Editing an antibody against a MarR-type helix-turn-helix protein

The target is a protein containing a MarR-type helix-turn-helix domain. Its site is a mostly helical surface beside a loop near the N-terminus, and the binder is an antibody Fv.

Target sequence: MEHKKLQPIDLEVLLALNKQAYLPKTADEISKNLNIDYTYTLKIFKKLEAKGLCSQWVVNKKRERDKKDNYFKVAYLNNLGKDLCIYLKALKAAKNHKKDQL

Starting design: VH: EVQLVQSGAEVKKPGSSVKVSCKASGGNFSKYPMSWVRQAPGQGLEWMGGIFPLIDGTNYAQKFQGRVTITADESTSTAYMELSSLRSEDTAVYYCARGLDGPGSFDIWGQGTLVTVSS VL: NFMLTQPHSVSESPGKTVTISCTRSSGSITSSSVYWYQQRPGSAPTTVIYRDSERPSGVPDRFSGSIDSSSNSASLTISGLKTEDEADYYCQSFDRSFAALVFGGGTKLTVL

Computed backbone of the complex, before any changes:
């Protein structure tokens, strides 16, 4: 198993999933919001799930136009993922306090 | 079952440094934050700082900023706390502690490491 | 950082109920969860209350935790006191502004 640290872009995806965290987000939404490649977003979802930070699944929503299957990858933060977001925001706040005191 | 095993007791002279280790067994080391907490004789628990290896995030209590360095070696599942410029008031039992339920909780504690600072 | 203030000591007889307070000095007690630890002499602490009021497996239901927003405090309540409950008790919370863990000063519980 690969034990790589999360990269800055992985953390941006995590934080994006935490905006209105009660709503699952599609890979399409996240890739557009962060202006990153769709396939790369899918890799990040897999990485976050493997580290226990989110769950992902596929949703089928038939297209209104022709009733054909339309599959979406969605992700949703678990409790550990939400807690990591709290910690990341706190670390940023702590750094700002130290800068203000220099 | 996850256990935290710390290095043995140390006796140090004022002005020197100490480095205490904390080895995790049976768990995913990088997934959870690790904190260092000390307790001087007859005193309460005092948080010194912590590390979250997954994000390489560290933070220190203001009191120890500049004197404490907390690191982790993921390949050995070991966290380290180094305290420099030791004084007699640094005599304490030093604990590592880890939470399985988010930041700010502890449910696994090491056995403690007594560090005695005396001339 | 905020401070968490606990009474230095409390005592009560076996079978009775004791409550240990934990008052937060600034910011709301509800902004972060409160945890309670028991420490017997010569031992590392153990967790008796998670997330304000939850008990870990193996902790008797006579241990309970609560939050009082109006007094900006948390409380640990131990009913049916036993001599084995004699220990130091610490509350703890997280300061989001400094990414810091804050312990209360500790309360020595004596069971007479």
């Amino acid at each position: 198993m690969e034990h790589k640290k999360l990269q800055p872009i992985d953390l941006e995806v995590l934080l994006a999933l935490n905006k209105q965290a009660y709503l699952p987000k599609t890979a399409d939404e996240i890739s557009k919001n962060l202006n990153i490649d769709y396939t790369y977003t899918l890799k990040i979802f897999k990485k976050l799930e493997a580290k226990g930070l989110c769950s992902q699944w596929v949703v089928n929503k038939k297209r209104e136009r022709d009733k054909k299957d339309n599959y979406f990858k969605v992700a949703y933060l678990n409790n550990l993922g939400k807690d990591l977001c709290i910690y990341l925001k706190a670390l940023k706040a702590a750094k700002n306090h130290k800068k203000d005191q220099l | 079952e996850v256990q935290l095993v710390q290095s043995g007791a140390e006796v140090k002279k004022p002005g020197s440094s100490v480095k205490v280790s904390c080895k995790a067994s049976g768990g995913n080391f990088s997934k959870y934050p690790m904190s260092w907490v000390r307790q001087a004789p007859g005193q309460g628990l005092e948080w010194m700082g912590g590390i979250f290896p997954l994000i390489d995030g560290t933070n220190y209590a203001q009191k120890f900023q500049g004197r404490v360095t907390i690191t982790a070696d993921e390949s050995t599942s070991t966290a380290y706390m180094e305290l420099s410029s030791l004084r007699s008031e640094d005599t304490a039992v030093y604990y590592c502690a880890r939470g399985l339920d988010g930041p700010g909780s502890f449910d696994i504690w090491g056995q403690g490491t007594l560090v005695t600072v005396s001339s | 950082n905020f401070m968490l203030t606990q009474p230095h000591s409390v005592s009560e007889s076996p079978g009775k109920t004791v409550t240990i307070s934990c008052t937060r000095s600034s910011g709301s007690i509800t902004s972060s969860s409160v945890y309670w630890y028991q420490q017997r002499p010569g031992s590392a602490p153990t967790t008796v209350i998670y997330r304000d009021s939850e008990r870990p497996s193996g902790v008797p239901d006579r241990f309970s935790g609560s939050i009082d927003s109006s007094s900006n405090s948390a409380s640990l309540t131990i009913s049916g006191l036993k001599t084995e409950d004699e220990a130091d008790y610490y509350c703890q919370s997280f300061d989001r502004s400094f990414a810091a863990l804050v312990f209360g000063g500790g309360t020595k519980l004596t069971v007479l």

All structures here are computed, and effects on binding are judged from those models rather than measured. Residues are numbered sequentially along each chain, not by an antibody scheme. Each round edits the parent sequence, the best design so far, which changes only when a variant comes out ahead.

1. Light-chain Arg51 forms a salt bridge with target Asp83. What follows from changing Arg51 to Lys? Prediction: The variant is about level with the parent sequence. Lysine only brushes Asp83, so a nearby positive charge may suffice, or the bridge may contribute little.

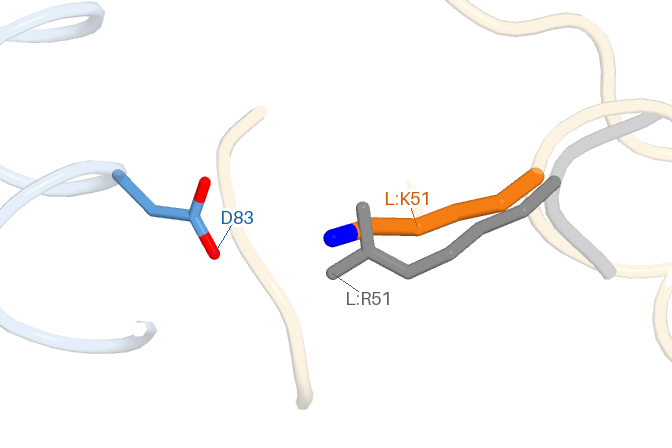
Light-chain Arg51 to Lys beside target Asp83, with the old side chain gray, the new one orange and target residues blue. Only one of the repeated predictions is pictured each time, with dashes for its possible hydrogen bonds; the description keeps to bonds found in a majority of the models.

2. Heavy-chain Phe52 rests against target Leu84 and Tyr87. How does Phe52 to Leu fare? Prediction: It comes out far behind. No reliable pose emerges, but a smaller aliphatic group probably cannot replace the ring's broad contact.

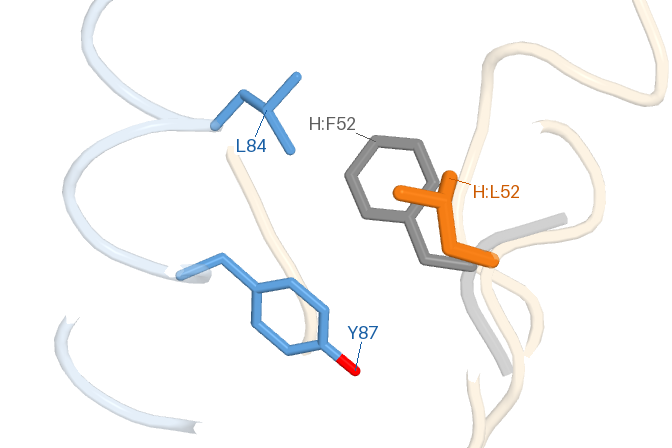
Heavy-chain Phe52 to Leu, overlaid on the parent pose, with target Leu84 and Tyr87.

3. Heavy-chain Leu54 touches target Leu6 and Lys51, with a backbone hydrogen bond to Leu6. Heavy-chain Ile55 meets target Leu84 and Tyr87, and heavy-chain Gly102 grazes target Asp83. What do Leu54 to Gly, Ile55 to Asp and Gly102 to Glu do together? Prediction: The effect is strongly negative, and the pose is uncertain. Lost hydrophobic contact and poorly placed negative charges are plausible causes that cannot be separated.

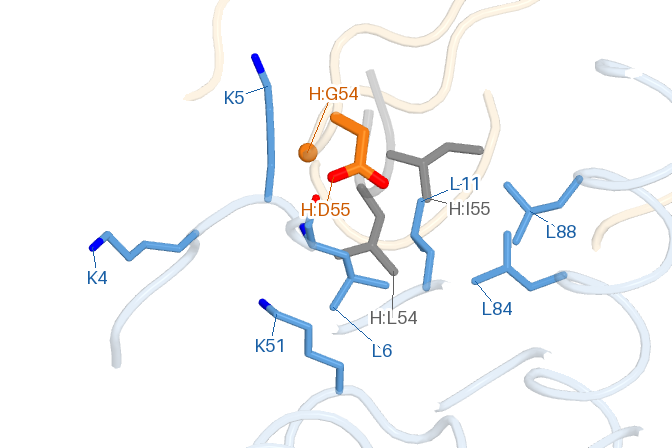
Heavy-chain Leu54 to Gly and Ile55 to Asp, overlaid on the parent pose, near target Leu6, Lys51 and Leu84.

4. Heavy-chain Asp56 lies against target Lys5 in a salt bridge. What is the effect of Asp56 to Glu? Prediction: The edit is expected to destabilize the complex. With charge conserved, the extra length may fit poorly, though there is no dependable pose to check.

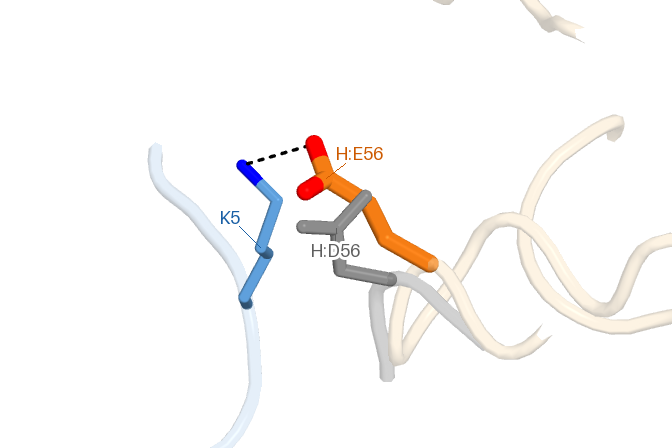
Heavy-chain Asp56 to Glu beside target Lys5.

5. Light-chain Ser97 shares a backbone hydrogen bond with target Ala94. How does Ser97 to Arg compare? Prediction: Little changes overall. Arginine skims target Ala93, Ala94 and His97 without that bond. An unfavorable approach of heavy-chain Asp101 to target Asp83 also disappears, perhaps offsetting the loss.

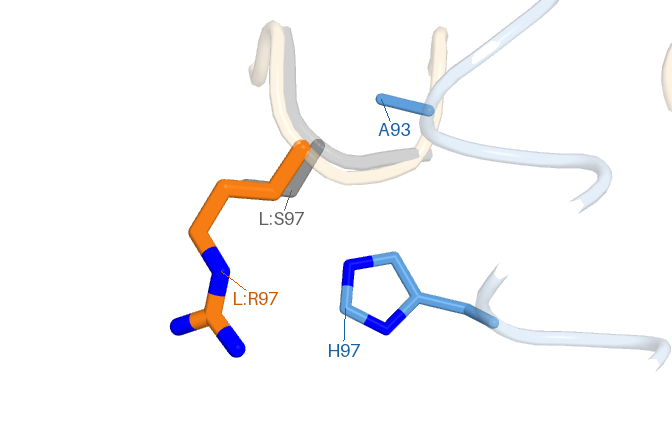
Light-chain Ser97 to Arg near target Ala93 and His97.

6. Heavy-chain Gly104, in CDR-H3, has no consistent target contact. What does Gly104 to Leu do? Prediction: It comes out far ahead and joins the parent sequence. Leucine contacts target Asp83, Ile86 and Tyr87, probably filling vacant space along the helix. Light-chain Arg51 and Phe94 gain contacts with target Asn79 and Tyr87, respectively, while heavy-chain Lys31 eases off target Leu80.

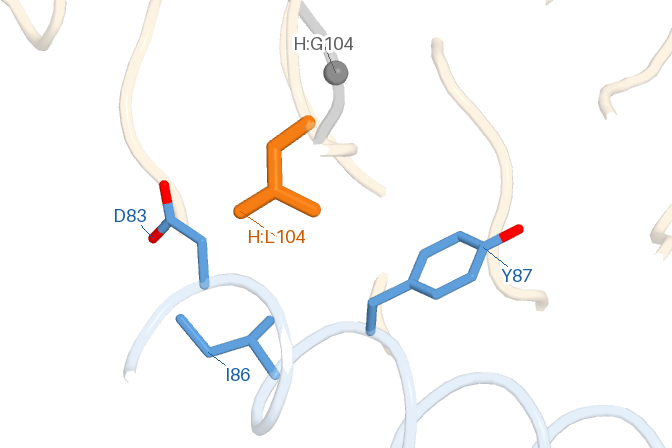
Heavy-chain Gly104 to Leu with target Asp83, Ile86 and Tyr87.

7. Heavy-chain Asp56 pairs with target Lys5, light-chain Arg51 meets target Asn79 and Asp83, and light-chain Ala99 sits against target Ala90 and Leu91. What comes of combining Asp56 to Gln, Arg51 to Ser and Ala99 to Lys? Prediction: The variant falls far behind and cannot be placed reliably. Removing two salt bridges while pushing a long, charged side chain into a nonpolar spot could explain this.

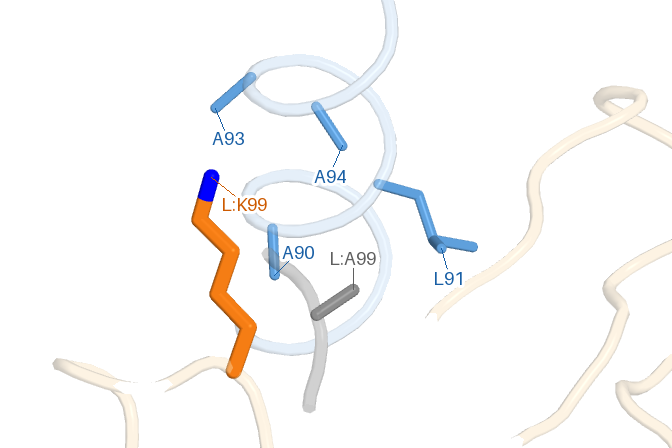
Light-chain Ala99 to Lys near target Ala90, Leu91 and Ala94.

8. Heavy-chain Leu100 makes no lasting contact with the target. Does Leu100 to Asn matter? Prediction: The effect is roughly neutral, and the edit is not kept. Asparagine also stays clear of the target, which likely explains the tolerance.

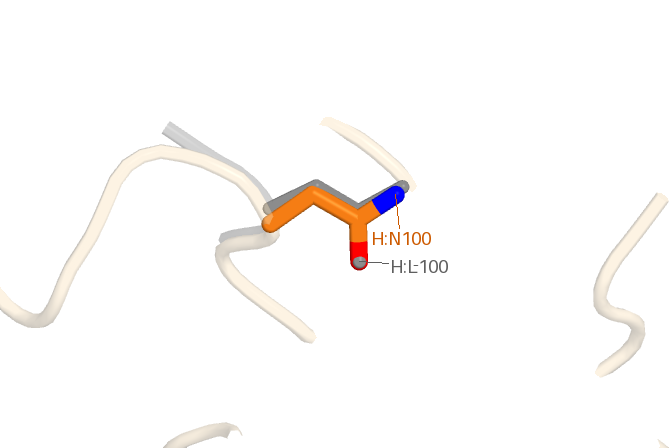
Heavy-chain Leu100 to Asn, with no target residue close enough to draw.

9. Light-chain Ala99, in CDR-L3, touches target Ala90 and Leu91. How does Ala99 to Val fare? Prediction: It comes out behind. Valine adds target Tyr87 to those contacts, but heavy-chain Ile55, Asn59 and Leu104 lose target Leu88, Leu91 and Tyr87, respectively. The added bulk seems to wedge the heavy chain away.

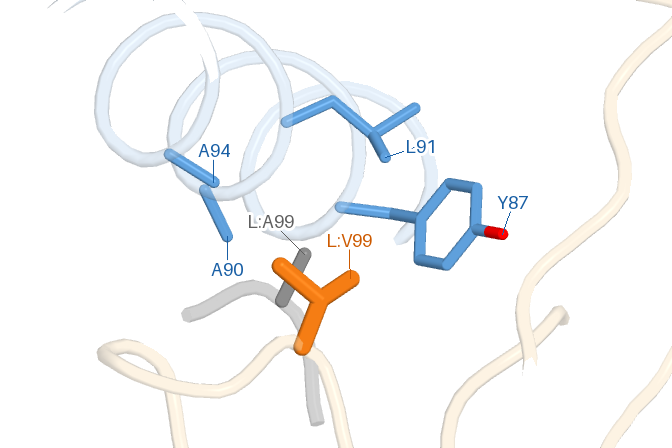
Light-chain Ala99 to Val with target Tyr87, Ala90 and Leu91.

10. Heavy-chain Lys31, in CDR-H1, lightly touches target Lys51, Gly52 and Leu80. What does the charge reversal Lys31 to Asp do? Prediction: It is expected to stabilize the complex and is carried forward. Aspartate forms a salt bridge with target Lys51, and heavy-chain Glu74 gains one with target Lys5. Attraction probably replaces repulsion at this lysine-rich edge.

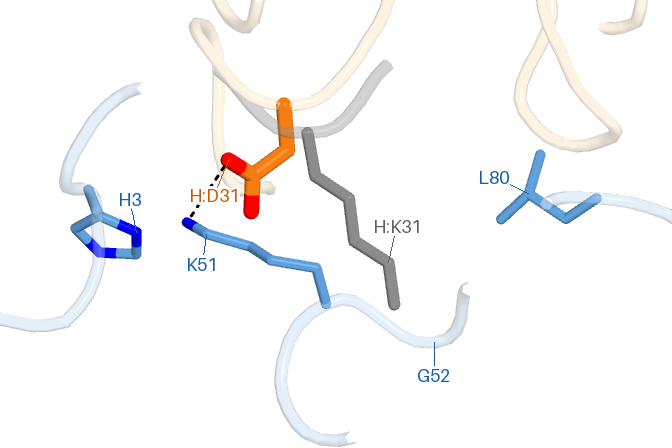
Heavy-chain Lys31 to Asp near target His3, Lys51, Gly52 and Leu80.

11. Heavy-chain Asp31 pairs with target Lys51, heavy-chain Asp101 grazes target Leu80 and Asp83, and heavy-chain Leu104 covers target Asp83, Ile86 and Tyr87. What about Asp31 to Ser, Asp101 to Ile and Leu104 to Trp? Prediction: The combined effect is negative. Serine loses the bridge, isoleucine only brushes target Asp83, and tryptophan keeps leucine's partners. Heavy-chain Pro103 and light-chain Arg51 each lose a contact, so crowding may compound the lost attraction.

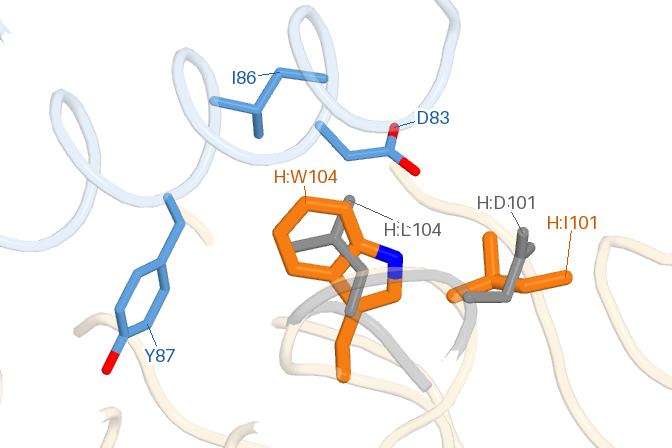
Heavy-chain Leu104 to Trp and Asp101 to Ile with target Asp83, Ile86 and Tyr87.

12. Heavy-chain Phe52 and Ile55 both meet target Leu84 and Tyr87, the isoleucine also reaching target Leu88, while light-chain Tyr35 skims target Asp83. How do Phe52 to Val, Ile55 to Phe and Tyr35 to Arg fare? Prediction: Together they come out behind. Valine retains only target Tyr87, the new phenylalanine meets target Leu11, Leu88 and Leu91, and arginine forms no salt bridge. Relocating the ring may leave the surface around target Leu84 poorly covered.

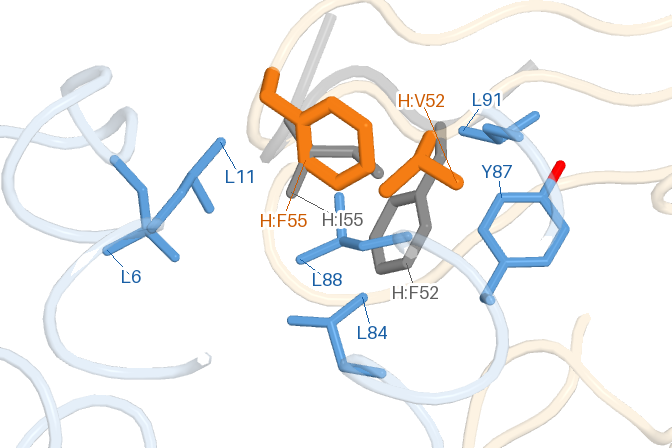
Heavy-chain Phe52 to Val and Ile55 to Phe near target Leu11, Leu84, Tyr87, Leu88 and Leu91.

13. Heavy-chain Leu54 lies against target Lys5, Leu6 and Lys51. Light-chain Tyr35 grazes target Asp83, and light-chain Ala99 meets target Ala90 and Leu91. What follows from Leu54 to Asp, Tyr35 to Arg and Ala99 to Phe? Prediction: The complex is expected to be greatly destabilized, and its geometry is unresolved. Losing leucine's nonpolar surface and forcing a ring into alanine's space may both contribute.

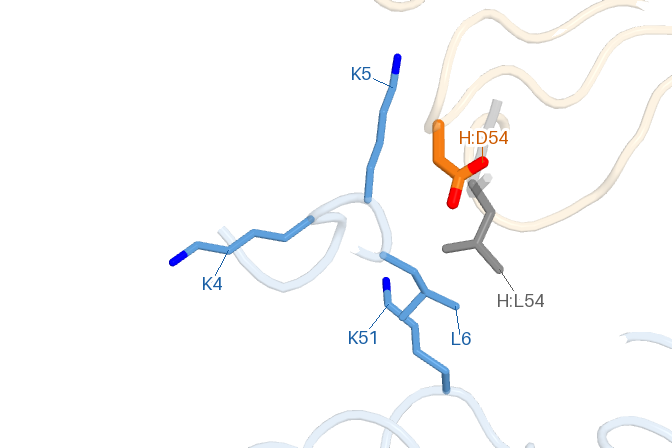
Heavy-chain Leu54 to Asp, overlaid on the parent pose, with target Lys5, Leu6 and Lys51.

14. Heavy-chain Leu54 has those same partners, heavy-chain Gly57 just reaches target Leu91, and light-chain Phe94 contacts target Ile86, Tyr87 and Ala90. What do Leu54 to Asp, Gly57 to Gln and Phe94 to Ser do? Prediction: The effect is strongly negative, with no trustworthy pose. Two hydrophobic side chains are gone, and any attraction between aspartate and the target lysines apparently cannot compensate.

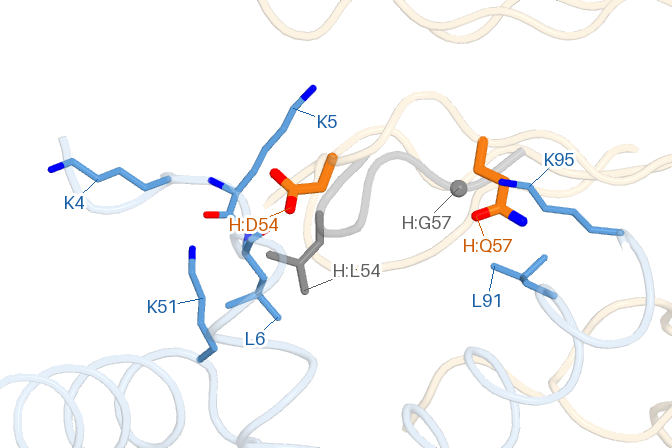
Heavy-chain Leu54 to Asp and Gly57 to Gln, overlaid on the parent pose, near target Lys5, Leu6, Lys51 and Leu91.

15. Heavy-chain Leu54 still touches target Lys5, Leu6 and Lys51. How does Leu54 to Val compare? Prediction: The two finish about even, so leucine stays. Valine meets target Leu6, Gln7 and Leu11, and heavy-chain Asp31 gains a hydrogen bond to the target Leu6 backbone. Heavy-chain Ile55 loses contacts and heavy-chain Asp56 its salt bridge, suggesting a shifted fit whose gains and losses balance.

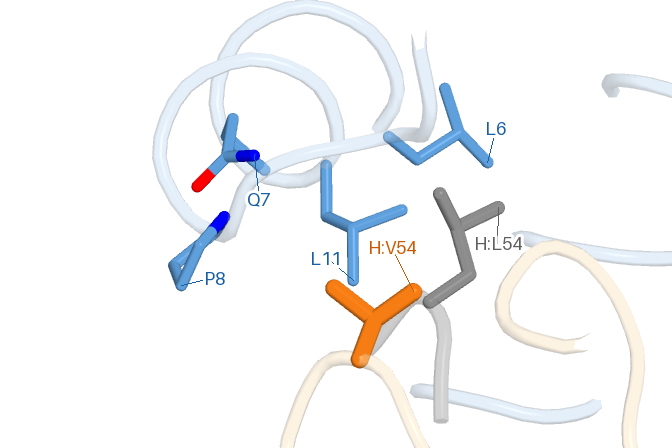
Heavy-chain Leu54 to Val, with the parent overlaid on the new pose, near target Leu6, Gln7, Pro8 and Leu11.

16. Heavy-chain Gly57 grazes target Leu91, while heavy-chain Leu100 and Phe106 have no regular target partners. What comes of Gly57 to Thr, Leu100 to Asn and Phe106 to Leu? Prediction: The effect is positive, and all three enter the parent sequence. Threonine settles against target Leu91, and the other two remain off the interface. Heavy-chain Ile55 gains target Leu11, although heavy-chain Asp56 loses its salt bridge. Better packing is a likely reason, but no single edit can be credited.

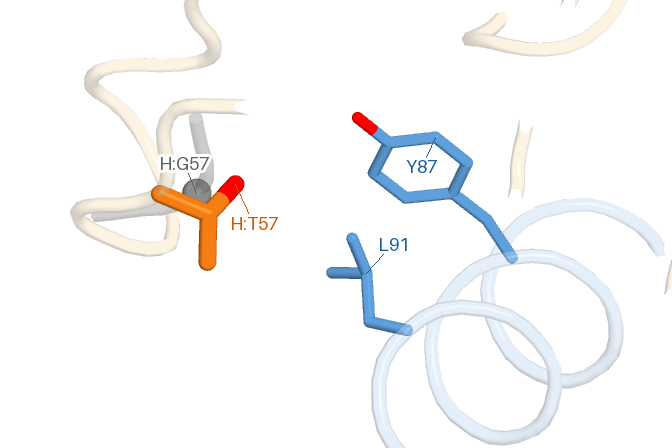
Heavy-chain Gly57 to Thr with target Tyr87 and Leu91.

17. Heavy-chain Gly102, in CDR-H3, lightly touches target Leu80. What does Gly102 to Arg do? Prediction: It comes out far behind. Arginine only brushes target Asp83, with which heavy-chain Pro103 regains contact. These contacts do not explain the drop; the loop may need glycine's small size or backbone freedom.

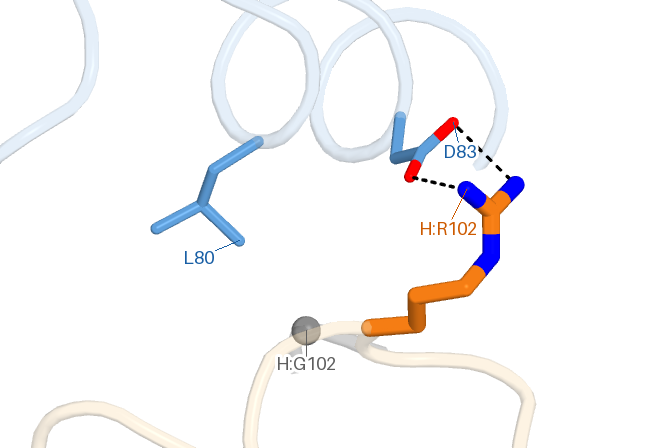
Heavy-chain Gly102 to Arg near target Leu80 and Asp83.

The best design comes out far ahead of the start in the prediction. It carries five heavy-chain edits: Lys31 to Asp, Gly57 to Thr, Leu100 to Asn, Gly104 to Leu and Phe106 to Leu.

Final design: VH: EVQLVQSGAEVKKPGSSVKVSCKASGGNFSDYPMSWVRQAPGQGLEWMGGIFPLIDTTNYAQKFQGRVTITADESTSTAYMELSSLRSEDTAVYYCARGNDGPLSLDIWGQGTLVTVSS VL: NFMLTQPHSVSESPGKTVTISCTRSSGSITSSSVYWYQQRPGSAPTTVIYRDSERPSGVPDRFSGSIDSSSNSASLTISGLKTEDEADYYCQSFDRSFAALVFGGGTKLTVL

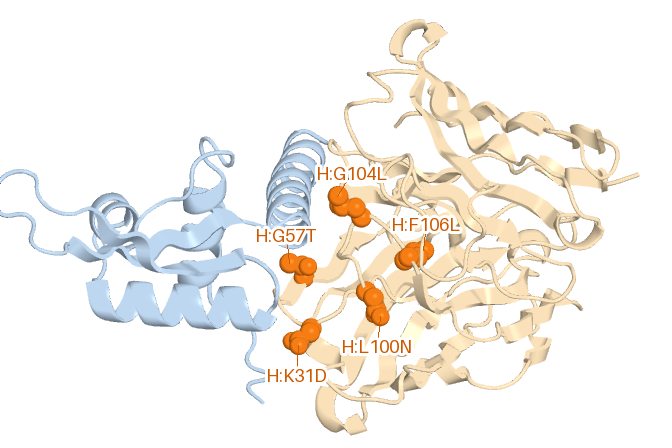
The final complex, with the target pale blue, the binder pale orange and side chains that differ from the start as orange spheres.

The predictions favor closely fitted hydrophobic coverage of the target helix from Asp83 to Leu91. Heavy-chain Phe52 and Leu104 have the clearest support, and they surround target Tyr87 together with heavy-chain Ile55 and Pro103 and light-chain Phe94. Heavy-chain position 54 suits leucine or valine against target Leu6, and heavy-chain Thr57 fits against target Leu91, though it is tested only in combination.

At the edges, the models favor complementary charge: aspartate at heavy-chain position 31 facing target Lys51, with either arginine or lysine at light-chain position 51 near target Asp83. They argue against enlarging light-chain Ala99 or heavy-chain Gly102, lengthening heavy-chain Asp56 and shrinking heavy-chain Phe52. On the evidence of combined edits, they also disfavor making the hydrophobic contact residues polar.